# A nanobody against Marinobacter trigger factor

The surface this nanobody comes to cover is made of a helix, a nearby strand and the loops beside them, with a second helix at the edge. It belongs to trigger factor, a ribosome-associated chaperone, from an unclassified Marinobacter, and the sequence used may be just one domain.

Target: MKVKLKDELTITERVAEAKAKAAEQAREIDHIELTQAEILKLAGELNFEPFLQGVSTNIIRKVFNNQKVEMNLLDLRVVYNPEE

Starting nanobody: EVQLLESGGGLVQAGDSLRLSCAASGRTFSINAVGWFRQAPGKEREFVAAIIYRYSLSYYADSVKGRFTISRDNAKNTVYLQMNSLKPEDTAIYYCAATDSDYASNGDYPEYYDYWGQGTQVTVSS

Backbone model:
């Protein structure tokens, strides 16, 4: 029997996993920082949801314009800081 | 089939805080998103904040980031807008809006919302 692991989790799933692990330890997350690759991956994932195309487009626009992205996802503050 | 009722508006001074409530009744299980909008006299209705029920995703207009927080109490069918560090330019009638639409939309625009509250006045004096 060969076991092959699934491809990597979505950004939303990774945030949910981090939230659950912190709760297991009775710890609170202050915020989550995403890299440029991670925030763009999230934008692509959100684009498949009916009401999130505007959110996805806005994320991409801000990243293209070297602007900070800040939002709440699963009740956690999620931040992308532009490179400099 | 969904009714929205805002509350919590009032007259405050610059630097004060207020919490607005948007209580939903009717077929509340069908709501997919709630947004807050505001309108000052002689101006167009302006997007403030939205919460998408899926993923508890929320986002804000740039003018209110870091000062305002949208949140949801699912048990009470109520969405809140916590407004901190209020400024005179925040003076407006604040409206909550909701949608049960399944279609792709841009939640920043009022035309994507099906249900609207009556509005609550927020006045910030200097």
């Amino acid at each position: 029997m060969k076991v092959k692991l699934k491809d990597e989790l979505t950004i939303t799933e990774r945030v949910a996993e981090a939230k659950a692990k912190a709760a297991e330890q009775a710890r609170e997350i202050d915020h989550i920082e995403l890299t440029q690759a991670e925030i763009l991956k999230l934008a692509g994932e959100l684009n498949f949801e009916p009401f999130l195309q505007g959110v996805s487009t806005n994320i991409i626009r801000k990243v293209f314009n070297n602007q900070k992205v800040e939002m709440n996802l699963l009740d956690l503050r999620v931040v992308y800081n532009p490179e400099e | 089939e969904v009714q929205l009722l805002e509350s919590g508006g009032g007259l405050v001074q610059a630097g004060d805080s207020l919490r607005l409530s948007c209580a939903a009744s009717g077929r509340t299980f069908s709501i997919n998103a709630v947004g807050w909008f505001r309108q000052a006299p002689g101006k167009e209705r302006e997007f403030v904040a939205a919460i998408i029920y899926r993923y508890s995703l929320s986002y804000y207009a740039d003018s209110v980031k870091g000062r305002f927080t949208i949140s949801r109490d699912n048990a009470k069918n109520t969405v809140y807008l916590q407004m901190n560090s209020l400024k005179p330019e925040d003076t407006a009638i604040y409206y909550c809006a909701a949608t049960d639409s399944d279609y792709a939309s841009n939640g920043d625009y009022p035309e994507y919302y099906d249900y609207w509250g009556q509005g609550t006045q927020v006045t910030v004096s200097s």

Numbering runs sequentially along each chain, without an antibody scheme. Every structure and outcome here is a model's prediction, untested by experiment. All substitutions are in the binder, and each variant is built on the running best and compared with it.

## The CDR2 and CDR3 loops

Problem: The starting design cannot be placed reliably on the target, so its residues have no known partners. What happens with Y59M in CDR2 plus S101W and S105I in CDR3?

Solution: Predicted binding is reduced. Placement stays uncertain despite the added hydrophobic bulk, and the starting design remains the running best.

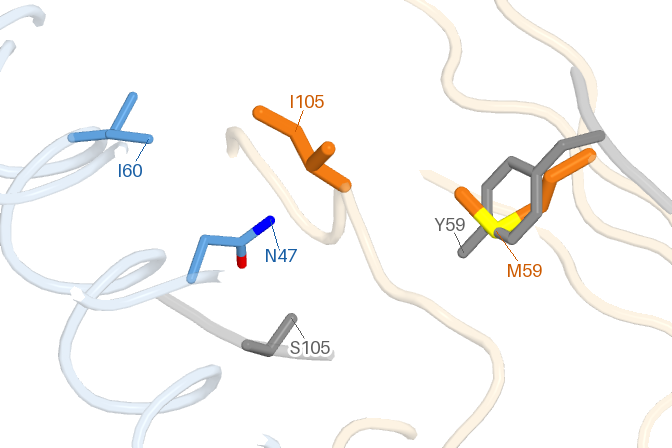
S105I and Y59M near target Asn47 and Ile60, with the old binder laid onto the new pose, old side chains in gray, new ones in orange and target residues in blue. Only one of the repeated predictions is pictured each time, with dashes for its possible hydrogen bonds; the text goes by what most predictions agree on, which may be fewer bonds.

Problem: How does the binder fare with rings in place of two small polar side chains, S58Y in CDR2 and N106H in CDR3?

Solution: The variant ranks lower and is dropped. With no dependable pose, contacts cannot say why.

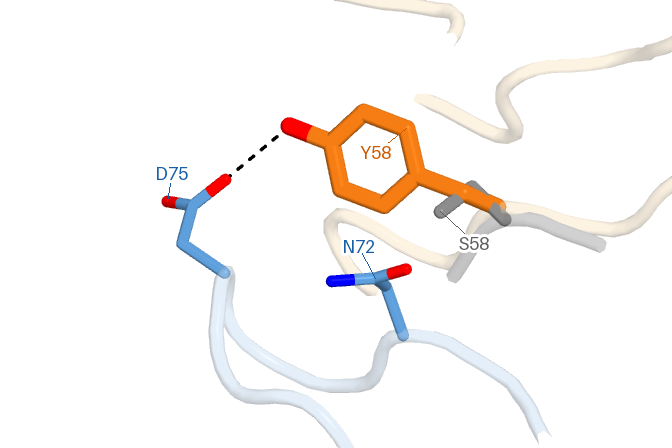
S58Y with target Asn72 and Asp75.

Problem: What does S105L do alone, trading a CDR3 hydroxyl for a branched hydrocarbon?

Solution: It is predicted to diminish binding. The binder remains unplaced, so leucine here is not enough to settle the starting design.

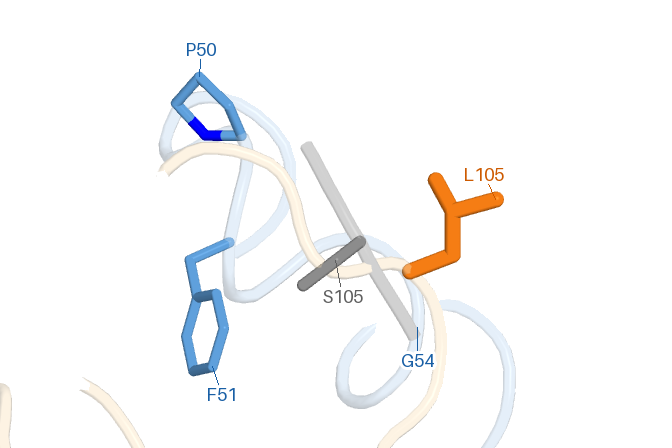
S105L with target Pro50, Phe51 and Gly54.

Problem: S56D adds a negative charge to CDR2, while T99S and Y103V shrink two CDR3 side chains. What is the combined effect?

Solution: Predicted binding is reduced. No trustworthy interface emerges, and the three effects cannot be separated.

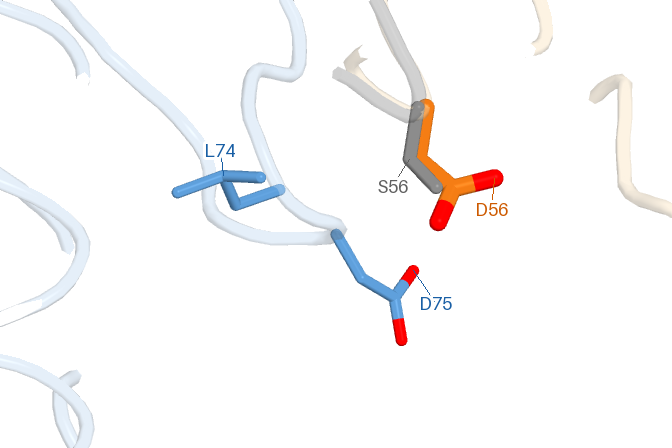
S56D with target Leu74 and Asp75.

Problem: R54Q removes a positive charge from CDR2, S58N puts an amide nearby, and A104G loosens the CDR3 backbone. Where does this variant rank?

Solution: It ranks below the starting design, again without a clear binding position to explain the result.

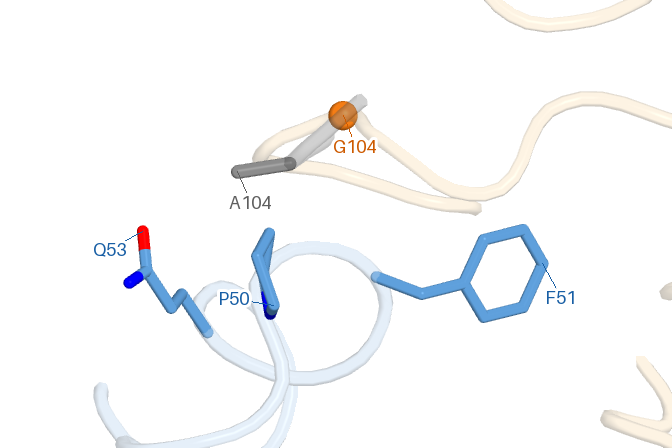
A104G with target Pro50, Phe51 and Gln53.

Problem: What follows from S58V in CDR2, together with a bulky T99Y and a stiffening S101P in CDR3?

Solution: The set is predicted to diminish binding, and the pose stays unresolved. None of these substitutions is kept.

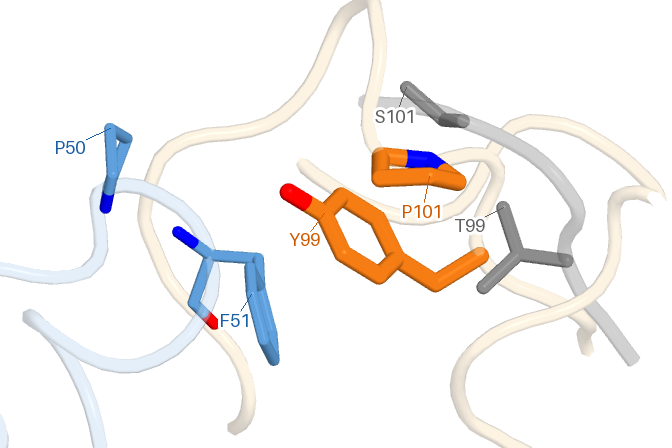
T99Y and S101P with target Pro50 and Phe51.

## Around position 102 of CDR3

Problem: Binder Asp102 is short and acidic, with no established partner. How does the aromatic replacement D102Y compare?

Solution: It ranks lower. The model still cannot seat the binder, so the reason is unknown.

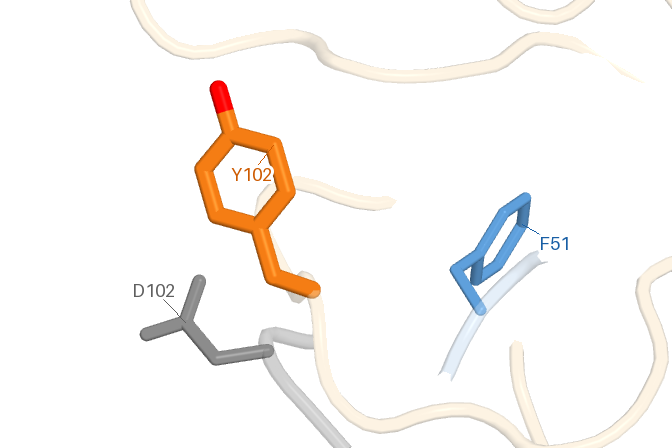
D102Y with target Phe51.

Problem: Y53L takes a ring out of CDR2, S101Y adds one to CDR3, and D102S removes the acid next door. Which way does the prediction move?

Solution: Predicted binding is reduced, with placement still in doubt. The starting design stays the running best.

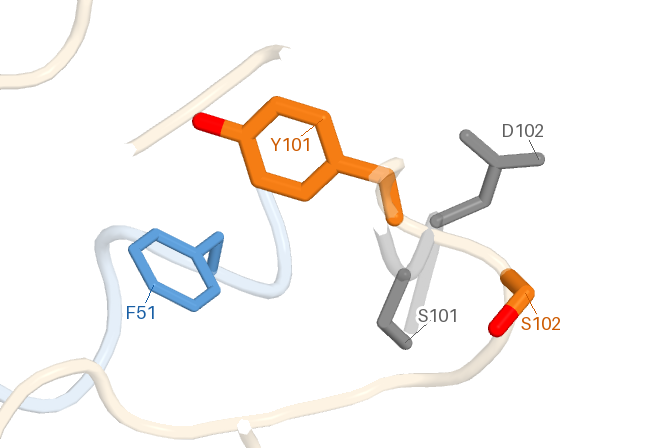
S101Y and D102S with target Phe51.

Problem: Y59W enlarges a CDR2 ring, and D102E lengthens the CDR3 acid by one carbon. What does this pair do?

Solution: Predicted binding is greatly improved, and the variant becomes the running best, now with a well-defined pose. Binder Trp59 rests against target Val55, while binder Glu102 only grazes target Pro50 and Phe51. A broad indole covering a hydrophobic spot on the helix is a plausible reason, though this variant cannot divide the credit between the substitutions.

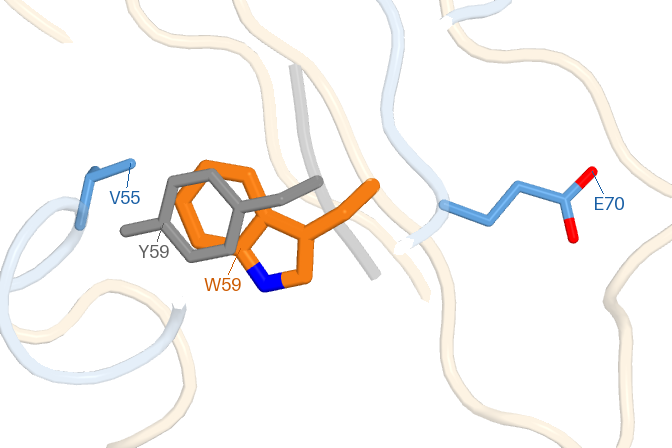
Y59W with target Val55 and Glu70.

## The target helix and its flanks

Problem: Binder Arg54 forms a salt bridge with target Glu49 and lies against target Leu52, while binder Ser101 brushes target Phe51. What comes of R54D with S101W?

Solution: The variant ranks far lower and is discarded. The defined pose disappears. An aspartate facing Glu49 would turn attraction into repulsion, which is a likely cause, but the bulky tryptophan may contribute too.

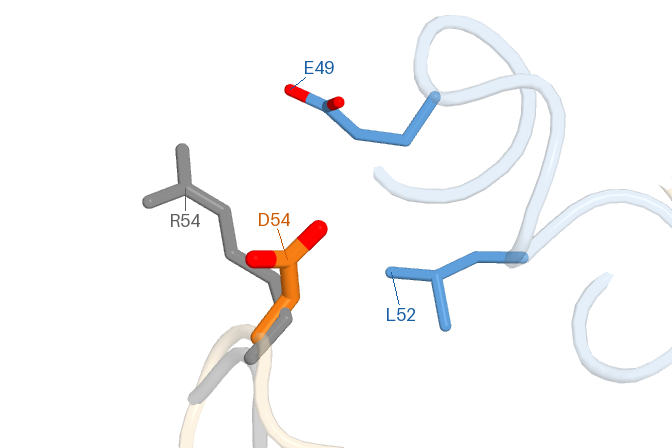
R54D with target Glu49 and Leu52.

Problem: In CDR3, Tyr103 leans on target Pro50, Ser105 skims target Phe51, Gly54 and Val55, and Asn106 just reaches target Asn58. How do Y103R, S105L and N106R perform together?

Solution: They are predicted to diminish binding sharply, and the running best stands. The binder can no longer be placed with confidence, so contacts cannot single out a cause.

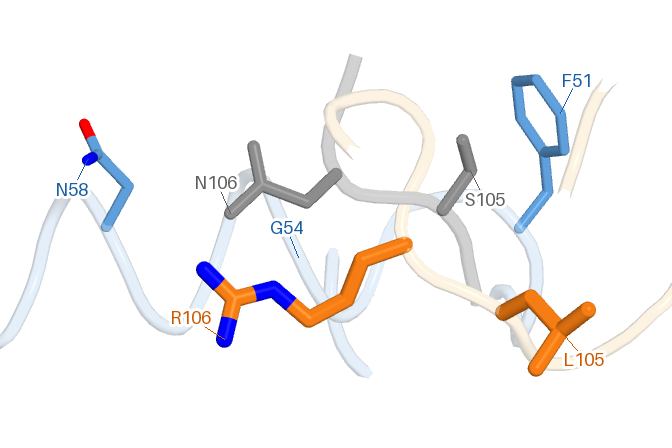
S105L and N106R with target Phe51, Gly54 and Asn58.

Problem: Binder Tyr103 and Asn106 still meet target Pro50 and Asn58, whereas binder Tyr112 has no lasting target contact. What if Y103R and N106R are combined with Y112D?

Solution: Predicted binding is strongly reduced, so the variant is set aside. Binder Arg103 only grazes target Pro50 and Phe51, and Asp112 finds no steady partner. Binder Arg106 hydrogen-bonds to target Asn58 but sits close to target Arg61, a like charge.

Elsewhere, binder Lys65 gains contact with target Glu70, and binder Ser105 gains a backbone hydrogen bond with target Gly54. Binder Tyr55, however, leaves target Leu73, and binder Ser56 loses its hydrogen bond to target Asp75. Repulsion at Arg61 and a loosened CDR2 may outweigh the gains.

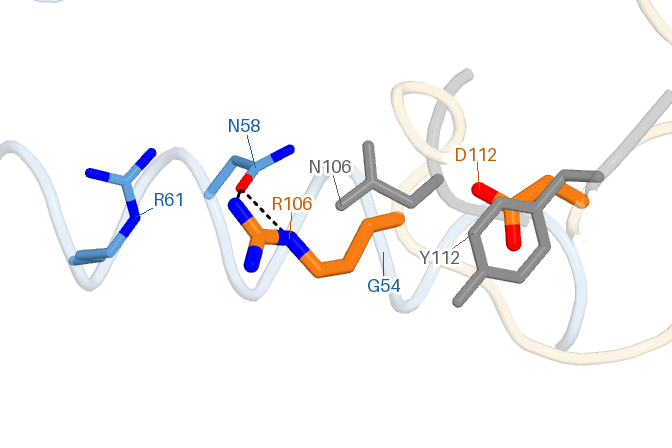
N106R and Y112D with target Gly54, Asn58 and Arg61.

Problem: Binder Ile52 nestles against target Phe51 and Leu52, binder Leu57 against target Leu52 and Leu73, and binder Tyr103 against target Pro50. What results from I52Q, L57F and Y103G?

Solution: The variant falls far below the running best. Binder Gln52 keeps Leu52 but loses Phe51, and Gly103 hardly reaches Pro50 and Phe51. Binder Phe57 spreads across target Leu46, Leu52, Val55, Met71 and Leu73. Binder Trp59 also gains Leu52, and binder Gly107 makes a backbone hydrogen bond with Phe51.

Meanwhile binder Tyr55 loses target Leu46 and Leu52, and binder Asn32 loses Phe51. The larger ring may displace its neighbor, and a polar glutamine probably suits this oily patch poorly. New contacts can come at the expense of existing ones.

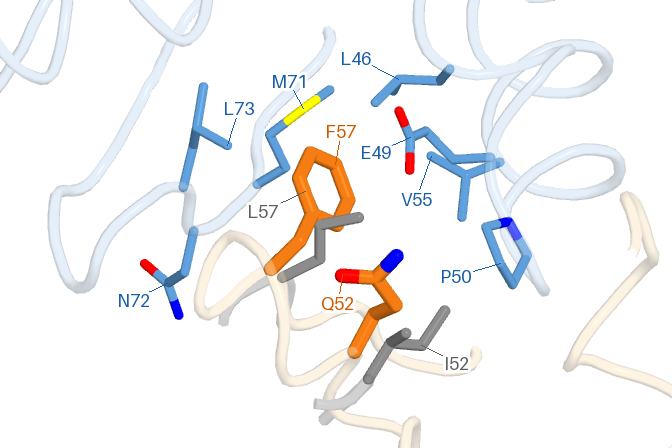
L57F and I52Q with target Leu46, Glu49, Pro50, Val55, Met71, Asn72 and Leu73.

Problem: Binder Glu102 lightly contacts target Pro50 and Phe51, Ser105 skims target Phe51, Gly54 and Val55, and Tyr112 has no steady partner. What is the effect of E102S, S105L and Y112D?

Solution: The trio is predicted to boost binding and joins Trp59 in the running best. Ser102 and Leu105 make the same faint contacts as their predecessors, and Asp112 still has none that last, so contacts do not explain the gain. Since S105L alone ranks lower in the starting design, its value may depend on context, or its companions may be responsible.

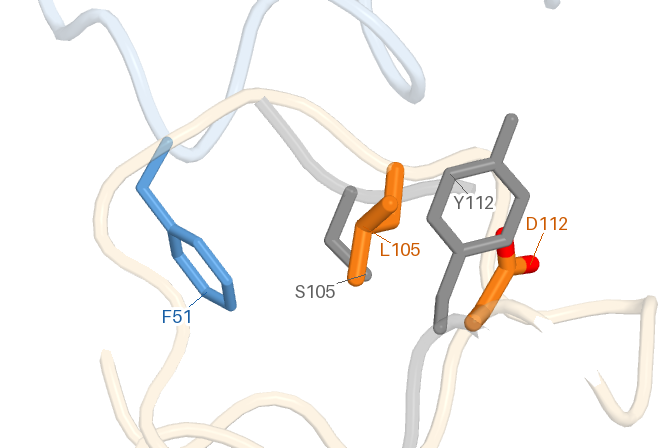
S105L and Y112D with target Phe51.

## Between the target's strand and helix

Problem: Binder Leu57 sits against target Leu52 and Leu73. Binder Ser58 pairs backbone to backbone with target Asn72 and makes a further hydrogen bond to it, while binder Leu105 skims the helix. How do L57F, S58T and L105S fare?

Solution: Predicted binding is greatly reduced, and none is carried forward. The pose becomes unreliable. Phenylalanine may crowd the hydrophobic patch, and threonine's extra methyl may disturb the strand pairing, but neither is isolated from the loss of Leu105.

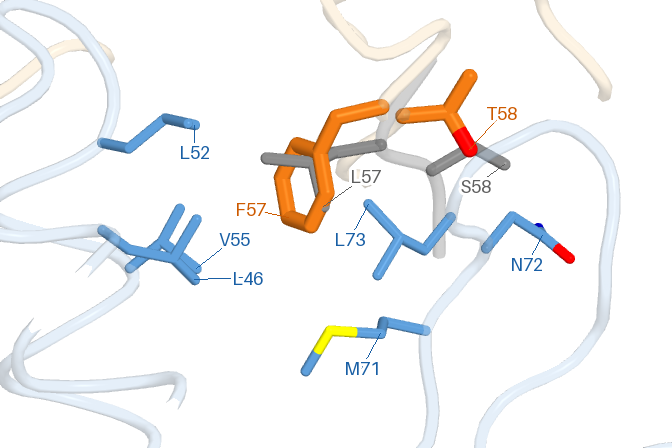
L57F and S58T with target Leu46, Leu52, Val55, Met71, Asn72 and Leu73.

Problem: In the running best, binder Tyr103 has only slight contact with target Pro50 and Phe51. What does Y103R do by itself?

Solution: The variant ranks higher and becomes the running best. Arg103 merely brushes Phe51 and forms no salt bridge with the target. Binder Leu105 gains a backbone hydrogen bond with target Gly54, while binder Ala104 loses one with target Pro50, so the benefit may come from CDR3 shifting along the helix.

This result also sharpens suspicion of N106R, which is present in both lower-ranking variants containing Y103R, although their background differs from this one.

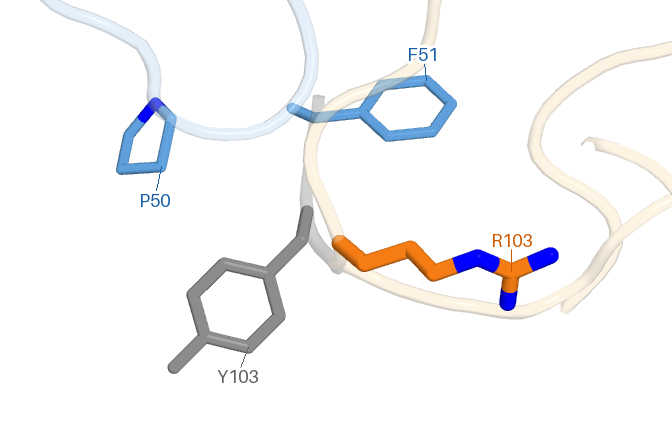
Y103R with target Pro50 and Phe51.

Problem: Binder Trp59 now spans target Val55 on the helix and Met71 on the strand. What happens when W59Y restores the original tyrosine?

Solution: Predicted binding is reduced, so tryptophan stays. Tyr59 keeps Met71 but loses Val55. Binder Arg54 gains contact with target Leu52, but binder Ile52 loses it, and the hydrogen bond from binder Asn106 to target Asn58 disappears. This single substitution suggests that the larger ring helps by reaching both helix and strand.

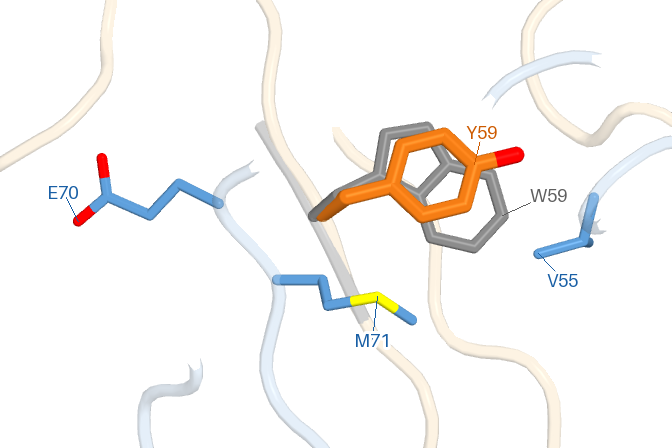
W59Y with target Val55, Glu70 and Met71.

## The whole interface

The best design overall carries Y59W, D102S, Y103R, S105L and Y112D. It ranks far above the start, and its predicted interface is confident.

Final nanobody: EVQLLESGGGLVQAGDSLRLSCAASGRTFSINAVGWFRQAPGKEREFVAAIIYRYSLSWYADSVKGRFTISRDNAKNTVYLQMNSLKPEDTAIYYCAATDSSRALNGDYPEDYDYWGQGTQVTVSS

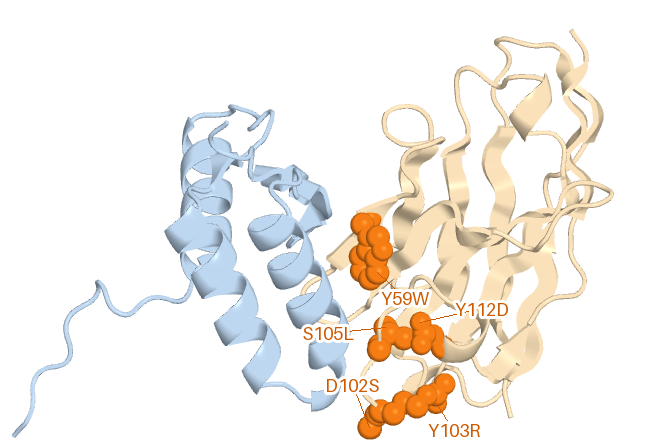
The final complex, with the target in pale blue, the binder in pale orange and side chains that differ from the start as orange spheres.

The predictions favor a hydrophobic CDR2 over the target's helix and strand. Binder Ile52 covers target Phe51 and Leu52, with Asn32 of CDR1 also against Phe51. Binder Leu57 fits target Leu52, Met71 and Leu73, and the large ring of Trp59 joins target Val55 to Met71. Binder Tyr55, never itself substituted, lies against target Thr12, Leu46, Glu49, Leu52 and Leu73.

Around that core, the modelled interface favors matched polar partners. Target Glu49 takes a positive charge from binder Arg54 and a hydrogen bond from Tyr55, whose backbone also bonds to target Leu74. Small hydroxyl residues suit the strand and the loop after it, with binder Ser58 bonding to target Asn72 and Ser56 to Asp75.

In CDR3, the predictions favor Leu105 against target Phe51, with backbone hydrogen bonds to target Phe51, Gly54 and Val55, and a neutral Asn106 bonding to target Asn58. Arg103 seems to help indirectly, while the separate contributions of Ser102 and Asp112 are unresolved.

The clearest thing to avoid is shrinking binder Trp59 to tyrosine. Evidence from combined substitutions also argues against an acid facing target Glu49, a positive charge near target Arg61, a polar residue at binder position 52 and extra bulk at binder positions 57 and 58.